# Designing a nanobody against the sulfurtransferase TusA

The target is TusA, a small sulfur-carrier protein from bacteria of the phylum Pseudomonadota.

Target sequence: MTTSILDISINHHLDTQGLICPEPVMMLHRTVRKADGGDIIEILATDPATTRDIPNFCRHLGHTLVHQETLNDAPTYRYLVKKKSA

Starting nanobody (VHH): QVQLQESGGGLVQPGGSLRLSCAASGFTISDSIMSWVRQAPGEGREWVSTILVEVGMMYYADSVKGRFTIARDNVKNTLYLLMDSLKSDDTAVYYCARDALRHGEYEYWGQGTQVTVSS

Predicted complex (target, then binder):
């Protein structure tokens, strides 16, 4: 069964808009350390470096980047990250 | 108890090199976010470099890119800052710091080590 992005329950919300490298990925790292396995973390960012940093973070630690999109023309980036299970 | 102890500072000529060390105790750096921050006389603190130790992702201020390298030794629980091509503008007290588990804060740093670059 394919889960729609609209059906995903979000456990943590990170607003990093206006922040620049390395702050958004640092905030994600702090949140993941506090989260339970399987938790979904939503990140909003405006720094284009996050398009590289957040996928790299997930790959290195084994978390799943469930969704990545570019919102609007200013641009805001939106990510859904699932913390790996224990 | 958490302690961070910086060392390796000194007097060096422009173009010279130094290696700063930060020995950590009371916590394990391997799952920490660690930073170097410097403060020149009469100025505020300036972020220099950060490492997300667990993932090995490293970040540098534009003013030091290409000249400074952050590194760690997880076995010795020690953070390093390798500084090359030093300039007079690099003169400052250098602190290592552990990032807090709260947004935008450093929870610990040491007493600092003085780096002086002068001809």
């Amino acid at each position: 069964m394919t889960t729609s992005i609209l059906d995903i329950s979000i456990n943590h919300h990170l607003d990093t808009q206006g922040l620049i490298c390395p702050e958004p990925v640092m905030m994600l790292h702090r949140t993941v350390r506090k989260a339970d396995g399987g938790d979904i973390i939503e990140i909003l960012a405006t720094d284009p470096a996050t398009t590289r940093d957040i996928p790299n973070f997930c790959r290195h630690l084994g978390h799943t980047l469930v969704h990545q999109e570019t919102l609007n023309d200013a641009p805001t980036y939106r990510y859904l990250v699932k913390k790996k299970s224990a | 108890q958490v302690q961070l102890q910086e060392s390796g500072g000194g007097l060096v000529q422009p173009g010279g090199s130094l290696r700063l060390s930060c020995a950590a105790s009371g916590f394990t750096i391997s799952d920490s976010i660690m930073s170097w921050v410097r403060q020149a006389p009469g100025e505020g603190r300036e972020w220099v470099s950060t490492i997300l130790v667990e993932v090995g992702m490293m970040y540098y201020a534009d003013s030091v890119k290409g000249r400074f390298t952050i590194a760690r030794d997880n076995v010795k629980n020690t953070l390093y800052l390798l500084m090359d091509s030093l300039k007079s503008d690099d003169t400052a007290v250098y602190y290592c710091a552990r990032d807090a588990l709260r947004h935008g804060e450093y929870e610990y740093w040491g007493q600092g080590t003085q780096v002086t670059v002068s001809s």

The site on TusA is mostly helical. It combines the nonpolar V25, M26, M27, F57 and L61 with the basic R30, R33, K34 and R52, the histidines H29 and H60, and the acidic E23, while a loop supplies C21 and P22. Numbering is sequential along each chain and follows no antibody scheme.

The starting binder places CDR1 by target M26, H29 and R33, spreads CDR2 from target C21 to L61, and sets CDR3 against target M26, M27, R30 and K34. Every structure and outcome here comes from computation, and none reflects a measured affinity. Each design is made from, and compared with, the best one so far, called the incumbent.

## Design 1

Q: Would swapping the incumbent for the Y59R variant improve predicted binding?

A: No, it is a setback. In CDR2, Y59 lies against target C21, P22, V25 and D53 and hydrogen-bonds to D53. With arginine there, the binder cannot be placed reliably. Arginine could in principle pair with the aspartate, but it probably replaces the ring's packing poorly.

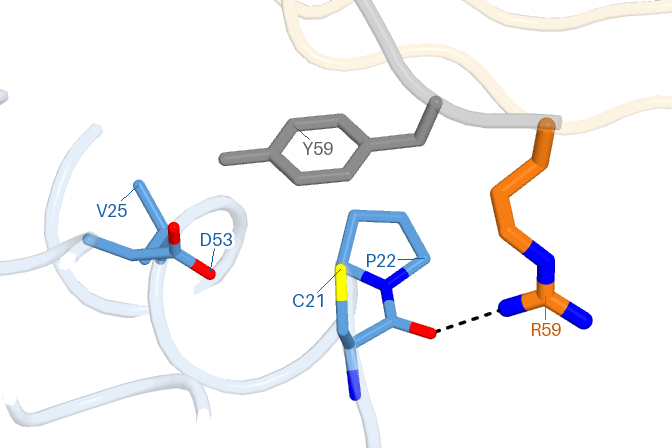
Y59R beside target C21, P22, V25 and D53, with the old side chain gray, the new one orange and target residues blue. The close-ups each come from a single predicted structure, whose polar contacts are dashed; the text counts only contacts that most of the models share.

## Design 2

Q: Weaker or stronger: the binder with M57N/H103I?

A: Weaker, by prediction. M57 in CDR2 rests on target D53 and F57, and H103 in CDR3 on target M27. The variant has no dependable binding arrangement. Short, polar asparagine may suit the target's phenylalanine less well than methionine does, though either substitution could be responsible.

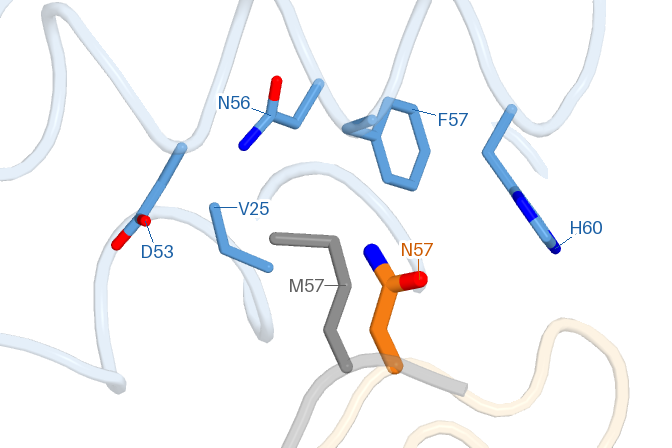
M57N near target D53, N56, F57 and H60.

## Design 3

Q: True or false: Y59K/D99S would cost the binder some of its predicted binding.

A: True, the prediction worsens. The substitutions remove the Y59 ring and the charge of D99, a CDR3 residue that touches target M26 and forms a salt bridge with R30. The new complex is too uncertain to show which loss matters more.

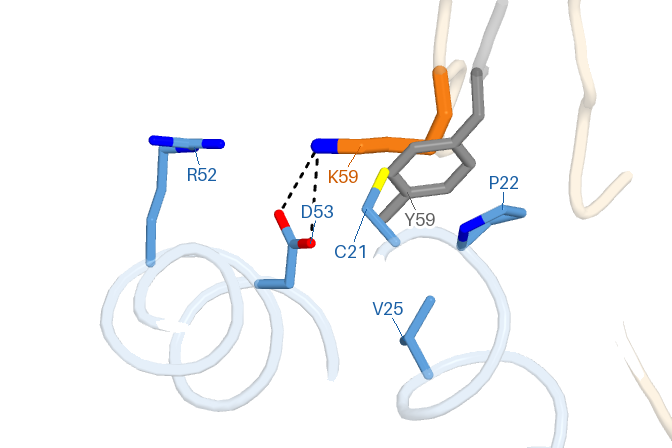
Y59K near target C21, P22, V25 and D53.

## Design 4

Q: Would replacing the incumbent with D99F/G104F improve modelled binding?

A: Yes, it is an improvement, and this design becomes the incumbent. F99 gives up the salt bridge but stays against target M26. Also in CDR3, G104 only grazes target R30, whereas F104 covers M26, M27 and R30.

Elsewhere, binder L101 gains target H29 and R30, and binder M57 gains target N56, while binder I33 and L52 lose some packing. Aromatic rings pack well against methionine, so burying this patch plausibly outweighs the lost charge pair, although neither substitution can be credited alone.

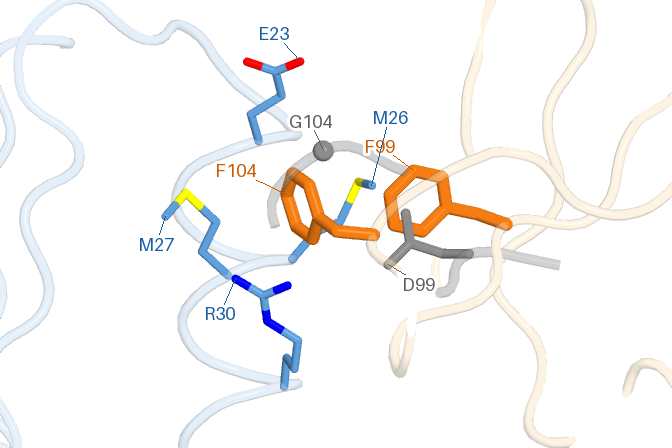
D99F/G104F with target E23, M26, M27 and R30.

## Design 5

Q: Is the binder with V55R/M57R weaker or stronger?

A: It is predicted to be much weaker. In CDR2, V55 sits against target H60 and L61, and M57 against target D53, N56 and F57. No convincing complex emerges with the arginines, perhaps because they bring charge to a partly hydrophobic surface.

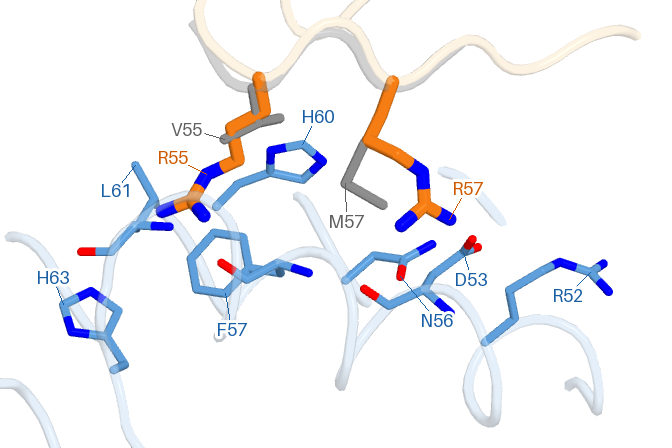
V55R/M57R laid onto the incumbent's pose, near target D53, F57, H60 and L61.

## Design 6

Q: True or false: S32Y/R102P would reduce binding.

A: True, predicted binding drops. S32 in CDR1 makes no lasting target contact and R102 in CDR3 only brushes target R30, so contacts do not explain why the variant lacks a settled placement. Proline may restrict the shape of CDR3.

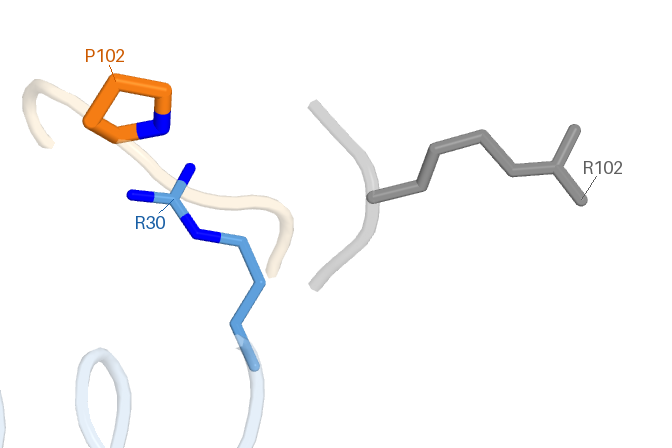
R102P laid onto the incumbent's pose, near target R30.

## Design 7

Q: Would trading the incumbent for Y59R/F104L improve computed binding?

A: No, it is a large setback. Y59 contacts target C21, P22 and D53, and F104 contacts target M26, M27 and R30. Without these rings the binder's position is uncertain. Y59R is already harmful alone in design 1, so leucine's share is unclear.

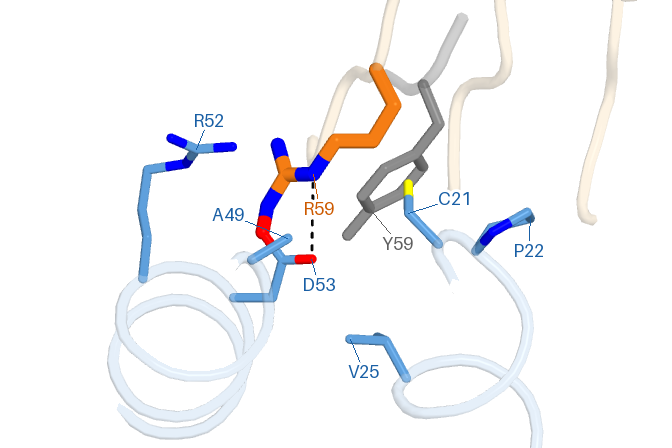
Y59R among target C21, P22, R52 and D53.

## Design 8

Q: Weaker or stronger: the V55I/F104D variant?

A: Weaker in the model. I55 keeps target L61 and makes a backbone hydrogen bond to H60, but D104 holds none of phenylalanine's contacts. Binder Y59 also slips off target P22, among other shifts. Uncovering the target's methionines may contribute, though the two substitutions are not separated.

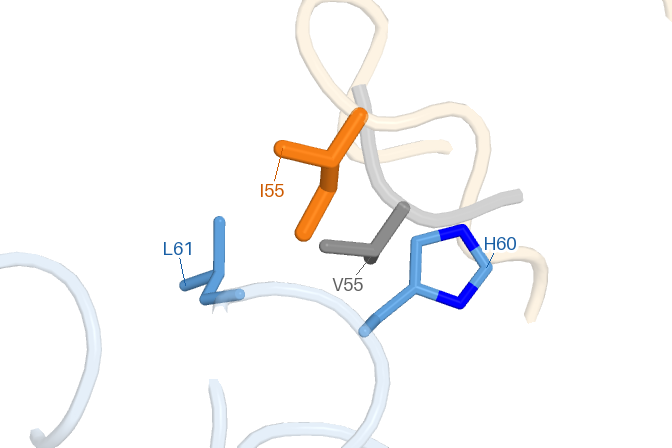
V55I beside target H60 and L61.

## Design 9

Q: True or false: M57K would cost the binder some of its hold on TusA.

A: True, and the predicted loss is large. M57 lies against target D53, N56 and F57, while the lysine variant cannot be positioned with confidence. Both side chains are long and flexible, which suggests that the charge is the problem, despite the nearby aspartate.

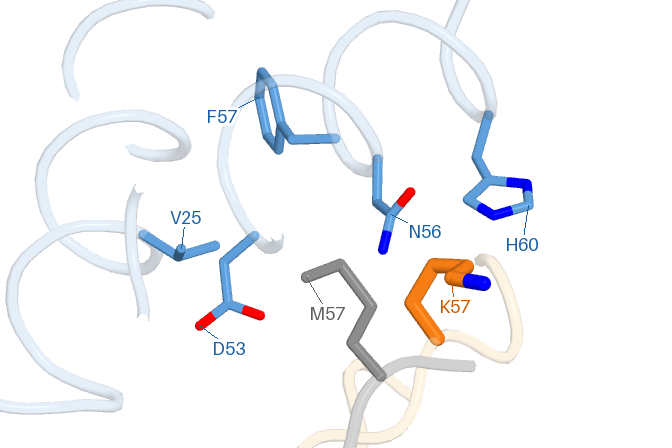
M57K with target D53, N56, F57 and H60.

## Design 10

Q: Would V55Y/Y59A be expected to bind better than the incumbent?

A: No, it is a major setback. Tyrosine adds bulk where V55 meets target H60 and L61, and alanine removes the ring that meets target C21, P22 and D53. No reliable complex results, and crowding, lost packing or both could be the cause.

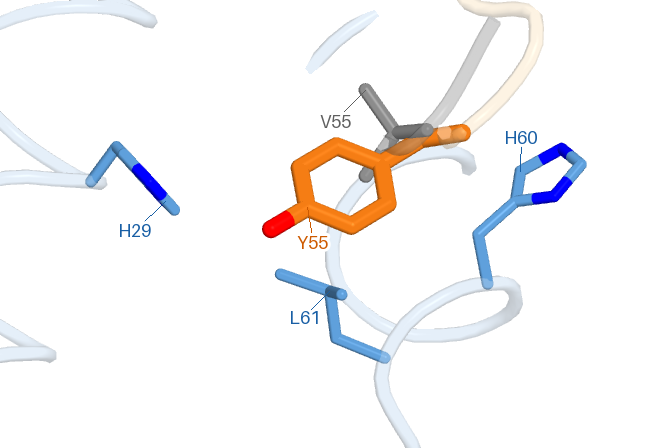
V55Y near target H29, H60 and L61.

## Design 11

Q: Does V55T/M57R make the binder weaker or stronger?

A: Far weaker, as computed, with no trustworthy placement. Threonine roughly preserves valine's shape beside target H60 and L61, while arginine brings charge toward target F57. Given the M57K result, M57R is the likelier cause.

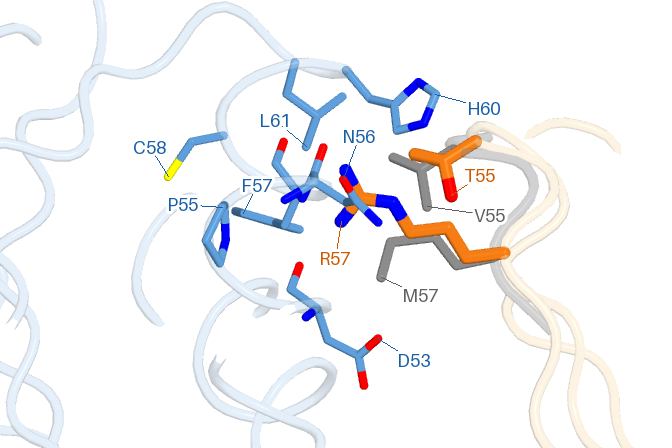
V55T/M57R laid onto the incumbent's pose, with target D53, N56, F57, H60 and L61.

## Design 12

Q: True or false: L52R in the binder would sacrifice some binding.

A: True, predicted binding falls sharply. L52 in CDR2 only skims target V25 and M26, yet the variant finds no clear seat on the target. A lightly contacting position may still leave no room for a long, charged side chain facing nonpolar residues.

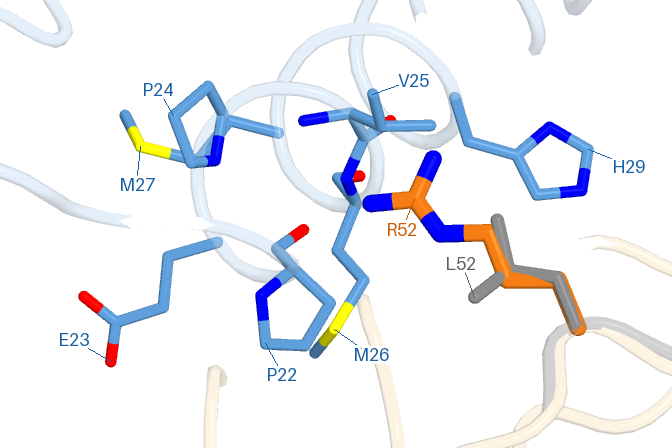
Binder L52R laid onto the incumbent's pose, near target V25, M26 and H29.

## Design 13

Q: Would switching to R102I/F104E improve predicted binding?

A: No, it is a lateral change, and the incumbent stays. E104 loses the ring's packing and barely reaches target R30. However, I102 trades arginine's glancing contact for packing and a backbone hydrogen bond with target E23, and binder Y59 regains its hydrogen bond to target D53. These gains, or a more negative loop near basic target residues, may offset the loss.

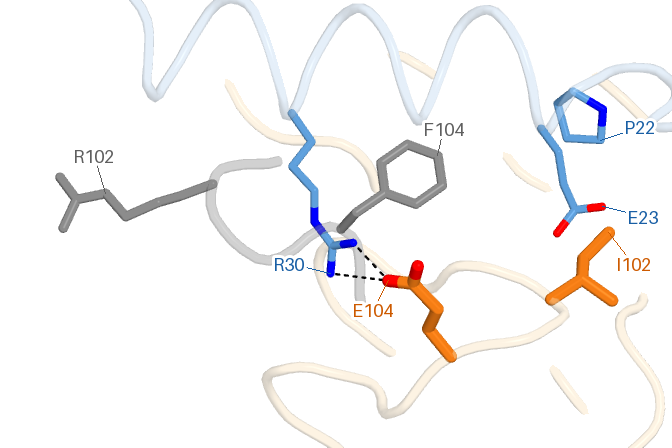
R102I/F104E with the incumbent laid onto the new pose, near target P22, E23 and R30.

## Design 14

Q: Weaker or stronger: the binder carrying T50Y/F104L?

A: The prediction is weaker. T50 in CDR2 lightly touches target P22, where tyrosine may be too large, and leucine offers less surface than F104 to target M26, M27 and R30. The variant's placement is too doubtful to distinguish these explanations.

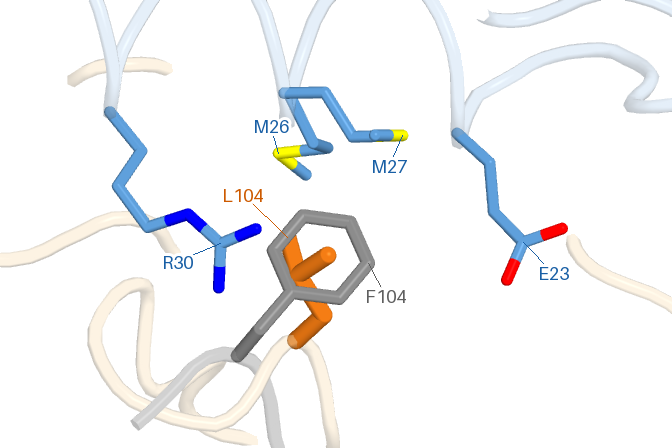
F104L with target E23, M26, M27 and R30.

## Design 15

Q: True or false: M57H/L101Q would give up some binding.

A: True, and the modelled loss is severe. M57 contacts target D53, N56 and F57, while L101 in CDR3 nestles among target M26, H29, R30 and R33. Both replacements are more polar and probably pack less well, but no dependable complex is available to confirm this.

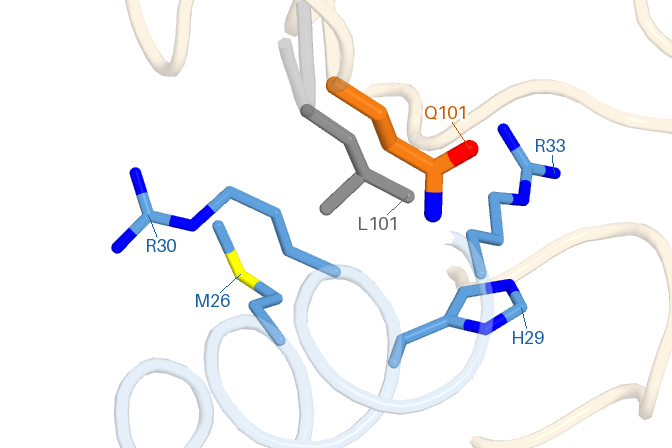
L101Q laid onto the incumbent's pose, among target M26, H29, R30 and R33.

## Design 16

Q: Would exchanging the incumbent for F104M improve computed binding?

A: No, the two are about level, and the incumbent stays. M104 covers target M26, M27 and R30 just as F104 does, while contacts elsewhere reshuffle. A large nonpolar side chain can apparently do this job without being aromatic.

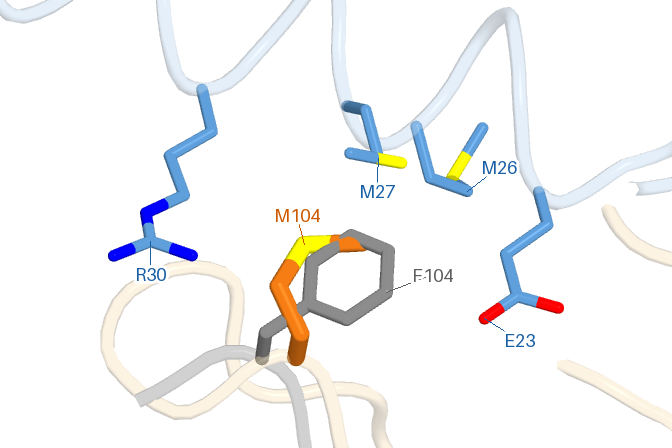
F104M beside target E23, M26, M27 and R30.

## Design 17

Q: Is the R102E binder weaker or stronger?

A: It is predicted to be stronger and becomes the incumbent. Arginine and glutamate both only graze target R30, and the contact gained lies elsewhere, a hydrogen bond from binder Y59 to target D53. Reversing the charge plausibly eases repulsion from this basic part of TusA, even without a salt bridge.

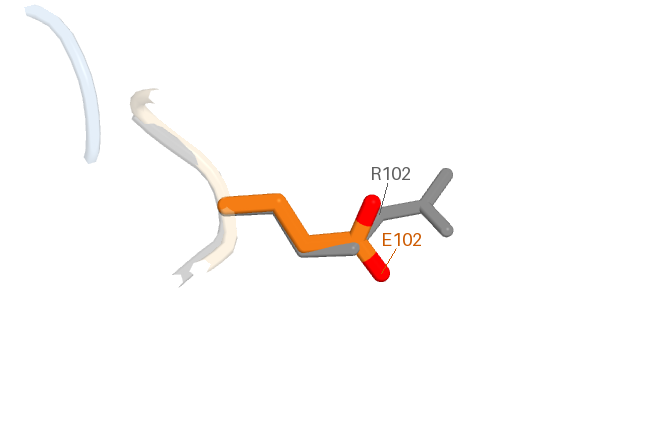
R102E, with no target residue close enough to be drawn.

## Design 18

Q: True or false: Y59R/F99L would weaken binding.

A: True, by a wide predicted margin. Y59R removes the ring against target C21, P22 and D53 along with its hydrogen-bonding hydroxyl, and F99L shrinks the side chain on target M26. The binder's placement becomes unreliable, as with every Y59 replacement so far, so F99L cannot be judged separately.

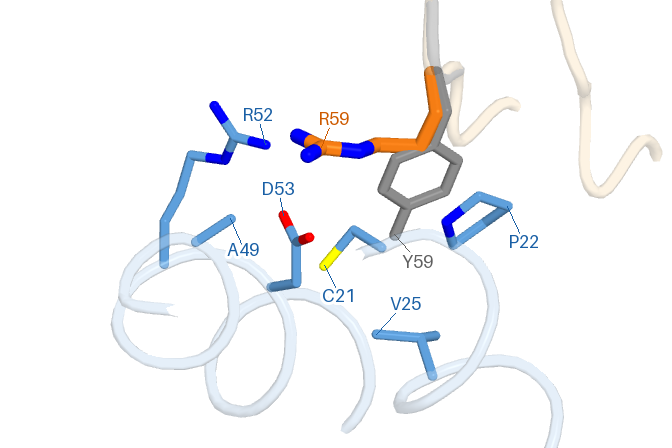
Y59R laid onto the incumbent's pose, near target C21, P22, V25 and D53.

## Design 19

Q: Would swapping the incumbent for S32Y/E102D improve predicted binding?

A: Yes, it is an improvement, and both substitutions are kept. Direct contacts explain little: Y32, like serine, has no stable partner, and D102 keeps the negative charge while only brushing target R30 and now K34.

Elsewhere, binder W47 gains target C21, binder L52 gains target H29, and binder G56 makes a backbone hydrogen bond to target H60. Losses include the backbone bond from binder D31 to target R33. The benefit may come from a resettling of the interface.

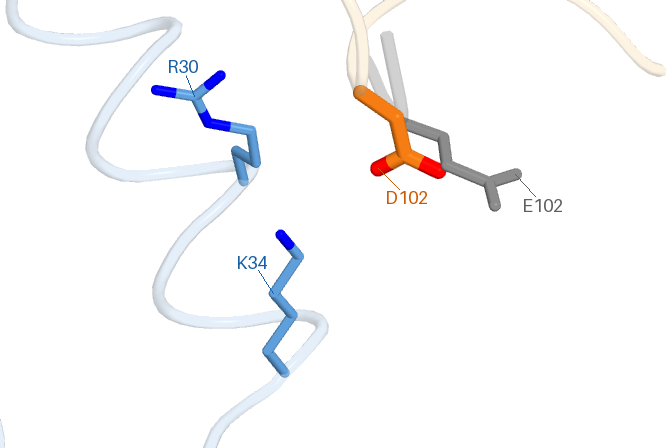
E102D near target R30 and K34.

## The resulting binder

The best design overall is design 19, which carries S32Y/D99F/R102D/G104F relative to the start. It is predicted to bind far better than the starting nanobody, with moderate confidence in its modelled interface.

Final sequence: QVQLQESGGGLVQPGGSLRLSCAASGFTISDYIMSWVRQAPGEGREWVSTILVEVGMMYYADSVKGRFTIARDNVKNTLYLLMDSLKSDDTAVYYCARFALDHFEYEYWGQGTQVTVSS

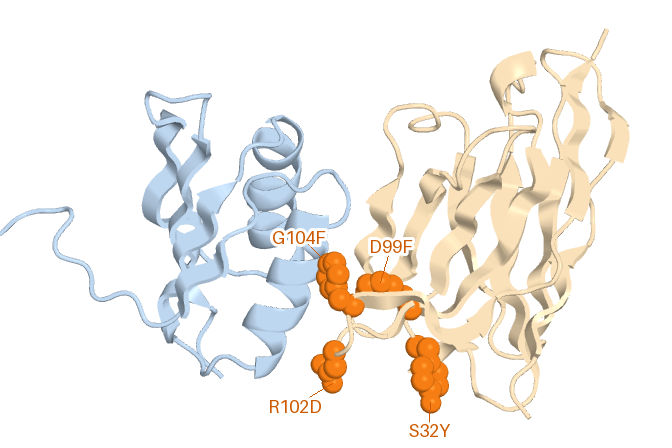
The whole final complex, with TusA pale blue, the binder pale orange and side chains that differ from the start as orange spheres.

## What TusA wants from a binder

In CDR3, the predictions favor large nonpolar side chains around target M26. F99 rests on that methionine, L101 also reaches target H29, R30 and R33, and F104 spans target E23, M26, M27 and R30. Methionine serves about as well at binder position 104. At position 102, on the rim, an acidic residue is favored over arginine.

In CDR2, they favor keeping L52, V55 and M57 nonpolar and retaining Y59. In the final model, L52 meets target M26 and H29, V55 and M57 together cover target F57, H60 and L61, and Y59 sits against target V25 and hydrogen-bonds to H29. Framework W47 covers target C21 and P22, and salt bridges join binder E54 to target R33 and binder D62 to target R52.

The predictions argue most clearly against positive charge at binder positions 52, 57 and 59. More tentatively, because these substitutions appear only in pairs, they disfavor tyrosine at 50 or 55, neutral polar residues at 57 or 101, and proline at 102.